Engineer: The surface this nanobody covers is mostly helix, with the edge of a strand and some loops beside it, on an HPr family phosphocarrier protein from Chlorobiaceae.

The target sequence is: MITKHLTIRNPEGLHIRAAARIRRISLQQRCAVVLQNESGEKAGTESLIEMLSLGAVSGTPLHVTIMGDNAKSTLVMIEEVFENGAGI

The starting binder is: QVQLQESGGGSVQPGGSLTLSCAASGYTSGILVIGWFRQAPGKENEGVAAINVRVGIITYADSVKGRFTISRDNAKDTVYLRMNSLKPEDTAIYYCASASTNPRTGEKEEYWGQGTQVTVSS

Computed backbone of the complex, before any changes:
Amino acid sequence: MITKHLTIRNPEGLHIRAAARIRRISLQQRCAVVLQNESGEKAGTESLIEMLSLGAVSGTPLHVTIMGDNAKSTLVMIEEVFENGAGI
Amino acid sequence: QVQLQESGGGSVQPGGSLTLSCAASGYTSGILVIGWFRQAPGKENEGVAAINVRVGIITYADSVKGRFTISRDNAKDTVYLRMNSLKPEDTAIYYCASASTNPRTGEKEEYWGQGTQVTVSS
Repeated sequence: MITKHLTIRNPEGLHIRAAARIRRISLQQRCAVVLQNESGEKAGTESLIEMLSLGAVSGTPLHVTIMGDNAKSTLVMIEEVFENGAGI
Repeated sequence: QVQLQESGGGSVQPGGSLTLSCAASGYTSGILVIGWFRQAPGKENEGVAAINVRVGIITYADSVKGRFTISRDNAKDTVYLRMNSLKPEDTAIYYCASASTNPRTGEKEEYWGQGTQVTVSS
């Protein structure tokens, strides 16, 4: 299990495209990934609409918890999305 | 709990317009986000537009920005998707979906409508 605190750098925050890429990563890596905002709300990354419900604007810190055999590689991929705003 | 009903789908020529409606009923005060998703034949389900109700943030897929507008009528618990300048690539089944709090457990749940067909062709 890996937990890391990441910040969304995209000006639009955790929007549809960023959430979609994170969902694809978690499914392809077969990892259970949970995002948690500072108010304690959680979203499983298998669900686009749950992730959108977090209300994570640009600059919002999120706790990322990853469970599974590929957790380390999954974290690297998710870090890339948070850094690059879903590859834009 | 939350129940979602889409309407307003149909056939239209390229460049045309349609407005989809999603009527929400049941425990609507627990809705956190509500929006539109679509699935074209042979493609993955993709997000189109959504409103985060708590913070008022609206998000769009890049492919529909400037052409589609999502809005919400709070008094009627209805969400609309106004679609202008429609293209053949917009042909899909459009679903209304929400993430909502369960009032008994406090846990987040997904609810989906049955879908409405939008067809854009000459």

How do they meet?

Analyst: Every structure and outcome here is predicted, with no binding measurements behind it. Numbering runs sequentially along each chain, without an antibody scheme. Binder V33, F37, A99 and E110 gather around target I49, while binder R54 and D62 form salt bridges with target E41 and R17, respectively. Each step mutates the working design, the best so far.

Engineer: Would you keep V33R, in CDR1, or drop it?

Analyst: Drop it; predicted binding suffers badly. Valine rests against target I49 and S53, whereas the arginine variant has no reliable placement. A long, charged side chain probably fits poorly against that helix.

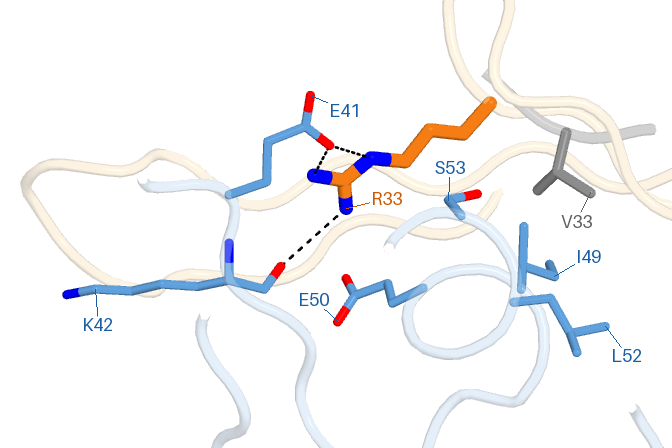
V33R, with the old side chain in gray, the new in orange, and target residues including I49 and S53 in blue. Only one of the repeated predictions is pictured each time, with dashes for its possible hydrogen bonds; the text follows the consensus of the predictions, so the two can differ.

Engineer: Does A99I, in CDR3, make the binder stickier?

Analyst: No, far less sticky in the prediction. Alanine sits against target I49, and with isoleucine no convincing complex emerges, suggesting little spare room.

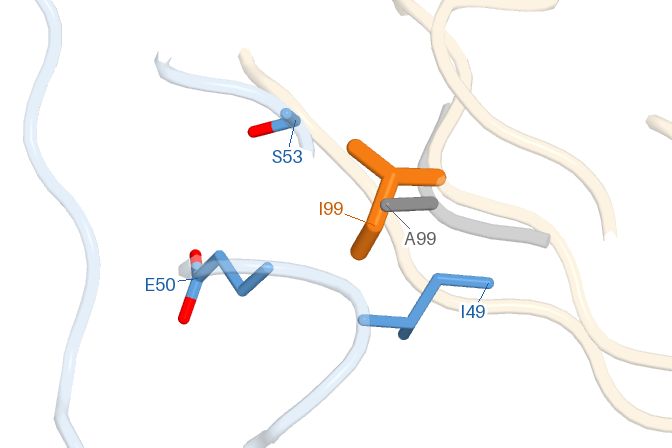
A99I with target I49, E50 and S53.

Engineer: Does T59Q, in CDR2, make it less effective at binding?

Analyst: No, it is predicted to be about equally effective, so threonine stays. Glutamine gives up the hydrogen bond to the backbone of target I16 but lies against both I16 and H15. That bond appears dispensable.

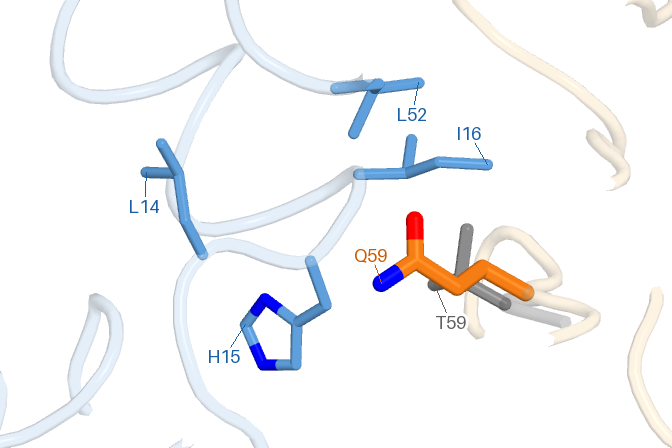
T59Q with target H15, I16 and L52.

Engineer: Would you keep I34V, in CDR1?

Analyst: Keep it; predicted binding improves, and it enters the working design. Isoleucine has no consistent target contact, and valine only grazes target I49. Elsewhere, binder I57 gains contact with target G55, so the smaller side chain may act indirectly, by letting the loops settle differently.

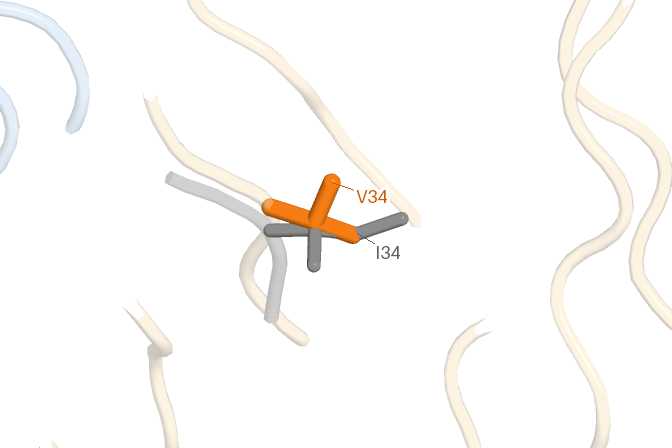
I34V, with no target residue near enough to show.

Engineer: Is the binder stickier with A97L, at the start of CDR3?

Analyst: No, it is expected to be much less sticky. Alanine just brushes target I49, and the leucine variant cannot be placed with confidence. The added bulk may crowd the interface or the binder's own fold.

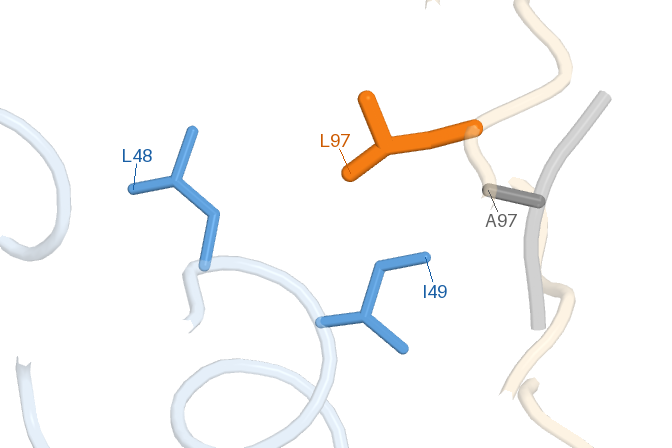
A97L with target L48 and I49.

Engineer: Does K108V, in CDR3, make it less effective?

Analyst: Yes, far less effective, as modelled. Lysine hydrogen-bonds to target S53 and the backbone of K42, and lies along K42 and E50. Valine yields no dependable complex, perhaps because it lacks the reach.

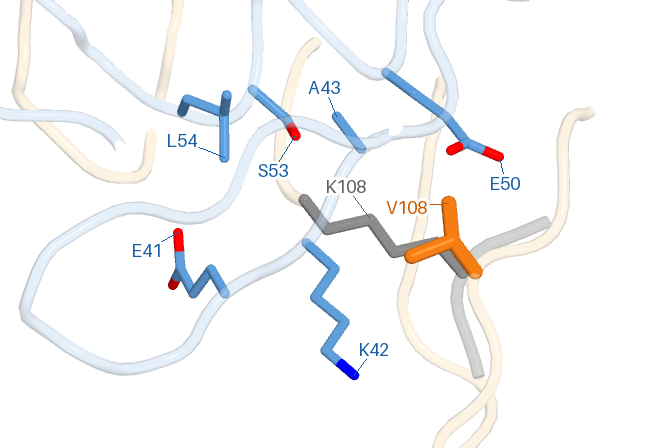
K108V laid onto the earlier design's pose, with target K42, E50 and S53.

Engineer: Keep or drop E110Q, also in CDR3?

Analyst: Keep it; computed binding improves, so it joins the working design. Glutamine retains the hydrogen bond to target S47 and the contact with I49, and adds a hydrogen bond and packing with E50. A neutral amide plausibly relieves repulsion between two glutamates. Meanwhile binder K108 gains packing against target S53, and binder I57 leaves target G55.

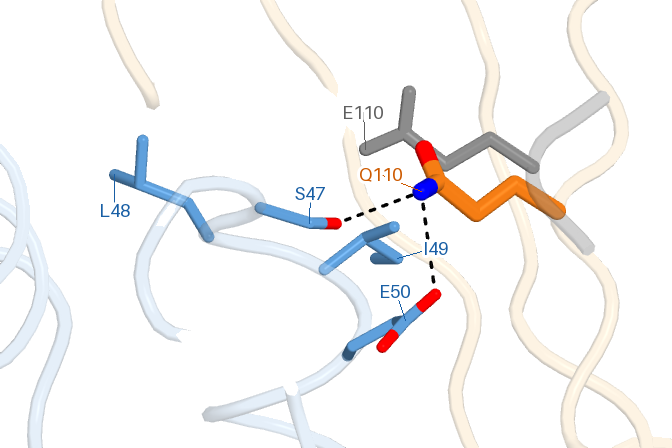
E110Q with target S47, I49 and E50.

Engineer: Does T101R, in CDR3, make it stickier?

Analyst: No, less sticky by prediction, so the working design stands. Threonine has no lasting contact, while arginine forms a salt bridge with target E41. However, binder N52 loses its hydrogen bond to the backbone of target S53, which may outweigh the gain.

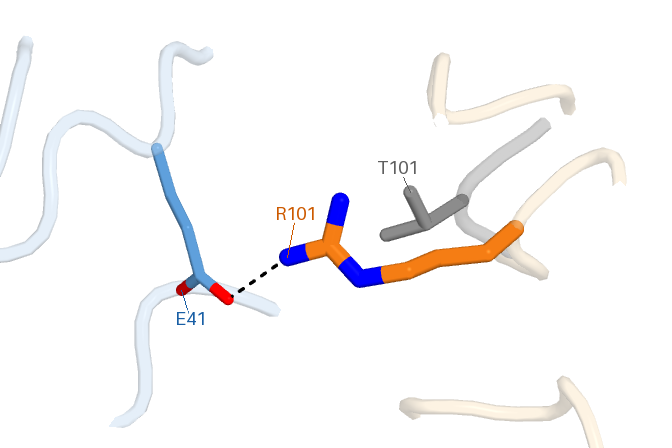
T101R with target E41.

Engineer: Does T59V weaken binding?

Analyst: Yes, predicted binding is far weaker. Valine still touches target H15 and I16 and adds L52, but the I16 backbone bond goes, as does binder V33's contact with target L52. Since glutamine loses that bond harmlessly, the trouble may be placing a wholly nonpolar group there.

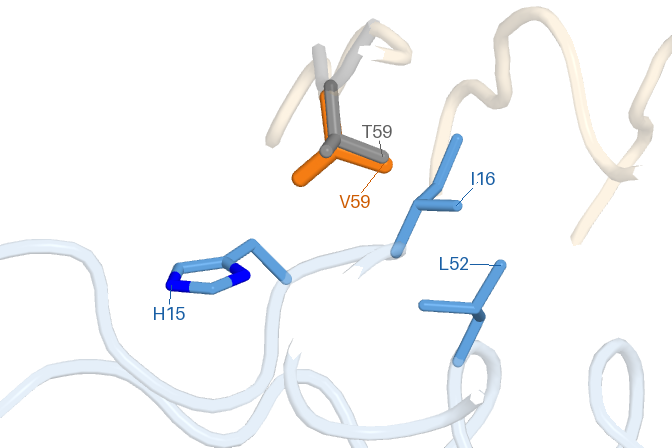
T59V with target H15, I16 and L52.

Engineer: Would you keep T59N?

Analyst: Either way; predicted binding hardly shifts, and threonine stays. Asparagine holds the contacts with target H15 and I16 without the backbone bond, consistent with polarity mattering more than that particular bond.

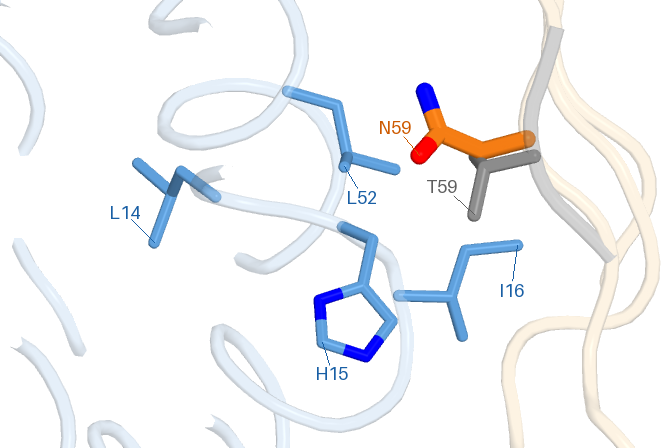
T59N with target H15, I16 and L52.

Engineer: Does G35E, in CDR1, add stickiness?

Analyst: No, the modelled binder is far less sticky. Glycine lightly touches target I49, and glutamate leaves no trustworthy binding arrangement. It probably pushes both bulk and charge toward a hydrophobic patch.

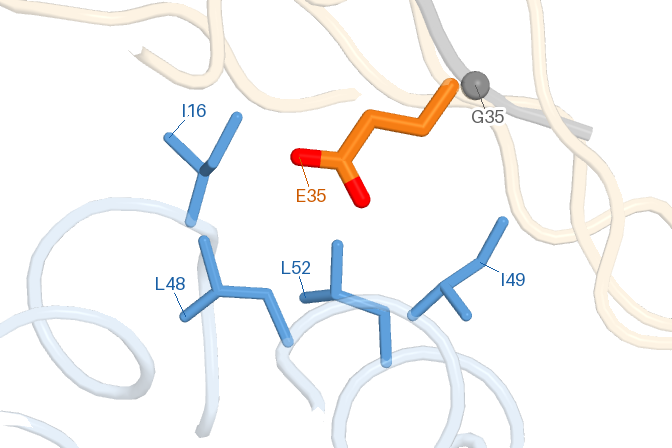
G35E with target I16, L48, I49 and L52.

Engineer: Is the binder less effective with K108H?

Analyst: Yes, much less, according to the prediction. Histidine keeps the hydrogen bond to target S53 and meets E41, but loses the K42 backbone bond and the packing against S53. Binder V33, N52 and Q110 each lose an interaction too, so the ring may unsettle the wider interface.

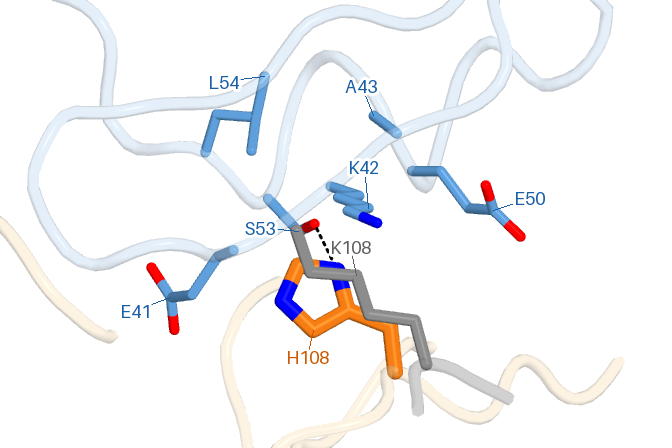
K108H with target E41, K42 and S53.

Engineer: Would you keep or drop S98R, in CDR3?

Analyst: Drop it; expected binding falls sharply. Both residues only skim target I49. Binder E44 gains a salt bridge with target R23, but binder N52 and T59 lose hydrogen bonds to the target backbone, and binder I57 leaves target V57. The binder seems to shift at CDR2's expense.

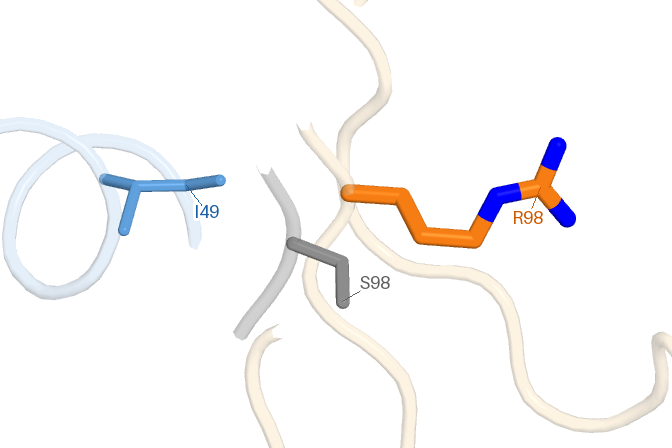
S98R with target I49.

Engineer: Does T59W make it stickier?

Analyst: No, far less sticky, as computed. Threonine fits against target H15 and I16, whereas tryptophan gives no credible complex. Its large, mostly nonpolar ring probably suits this spot poorly.

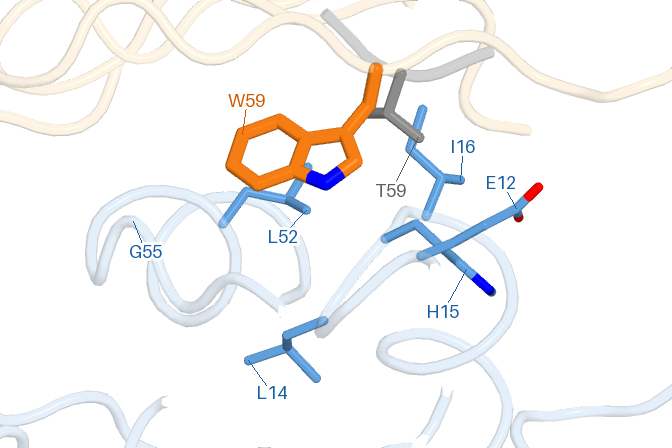
T59W with target H15, I16, L52 and G55.

Engineer: Does S98P make it less effective?

Analyst: Yes, the predicted loss is large, and the variant's placement is uncertain. Serine's faint contact with target I49 doesn't explain that. Proline may distort the base of CDR3, which arginine could also disturb.

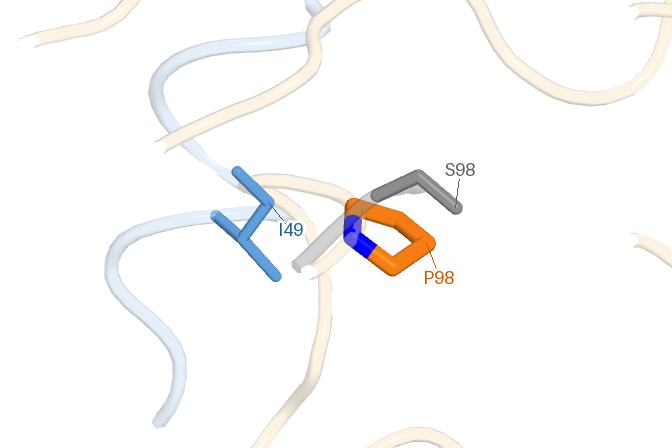
S98P laid onto the earlier design's pose, with target I49.

Engineer: Would you keep a step combining V33A, T101R and K108I?

Analyst: Keep it; predicted binding improves, and all three enter the working design. Binder A33 still meets target I49 and S53 but releases L52, which binder T59 now touches. Binder R101 adds a salt bridge to target E41. Binder I108 trades lysine's hydrogen bonds for packing against target E41 and E50, while binder Q110 loses its contacts with target I49 and E50.

No single mutation can take the credit. T101R alone is unfavorable, as are two other replacements of K108, so the effects may depend on one another.

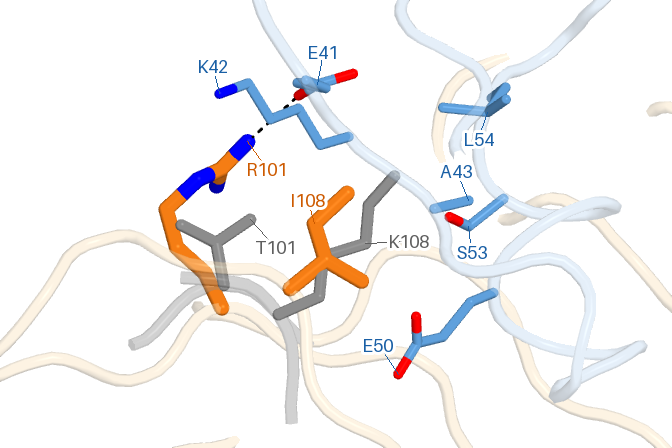
K108I and T101R with target E41, K42, E50 and S53.

Engineer: Is it stickier with L32F, in CDR1?

Analyst: No, it is predicted to be much less sticky. Leucine leans on target S53, and phenylalanine leaves the complex poorly defined. A broad, rigid ring may not fit where leucine does.

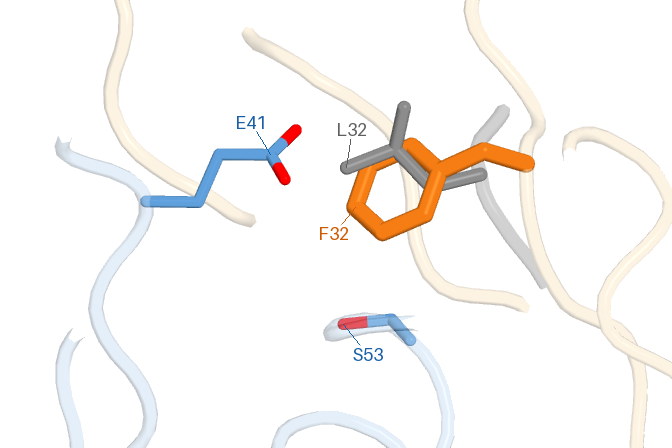
L32F with target E41 and S53.

Engineer: Does A99L make it less effective?

Analyst: Yes, far less effective in the prediction. Alanine nestles against target I49, and the leucine variant finds no reliable fit. As with isoleucine, crowding is the likely cause.

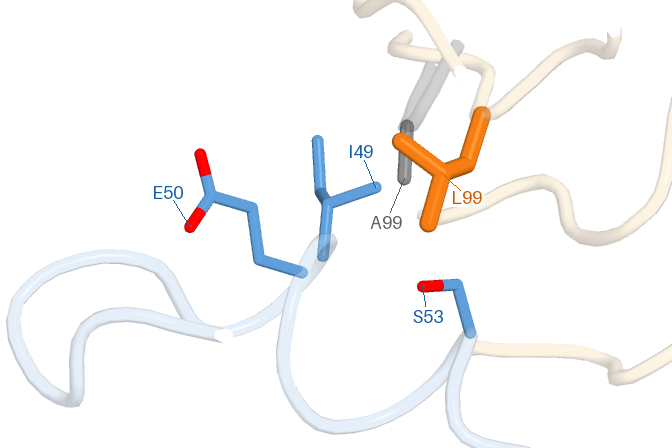
A99L with target I49, E50 and S53.

Engineer: Which design is best overall?

Analyst: The one carrying V33A, I34V, T101R, K108I and E110Q. It is predicted to bind far better than the start, with moderate confidence in its interface.

Its sequence is: QVQLQESGGGSVQPGGSLTLSCAASGYTSGILAVGWFRQAPGKENEGVAAINVRVGIITYADSVKGRFTISRDNAKDTVYLRMNSLKPEDTAIYYCASASRNPRTGEIEQYWGQGTQVTVSS

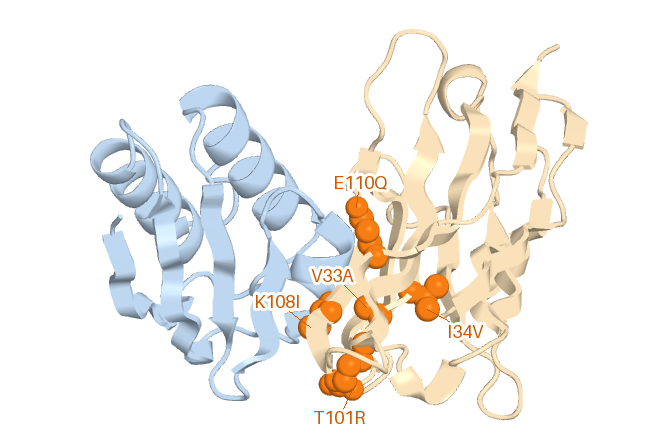
The final complex, with the target in pale blue, the binder in pale orange, and side chains that differ from the start as orange spheres.

Engineer: What does this target want from a binder?

Analyst: The predictions favor a close fit around target L48, I49 and S53, supplied by binder L32, F37 and small residues at 33 and 99. Nearby, they favor valine at binder 34 and keeping 35, 97 and 98 small.

Around that center, they favor a modestly sized polar residue at binder 59, facing target H15 and I16, and neutral glutamine over glutamate at binder 110, near target S47 and E50. Binder N52's bonds to the target backbone and the salt bridges from binder R54 and D62 also carry the modelled interface, though no step tests them. Binder 108 suits lysine, or isoleucine in the company of A33 and R101.

They disfavor bulk or charge beside target I49, phenylalanine at binder 32, valine or tryptophan at 59, proline at 98, and valine or histidine at 108. A new salt bridge is not enough by itself, and has to be weighed against the contacts lost elsewhere.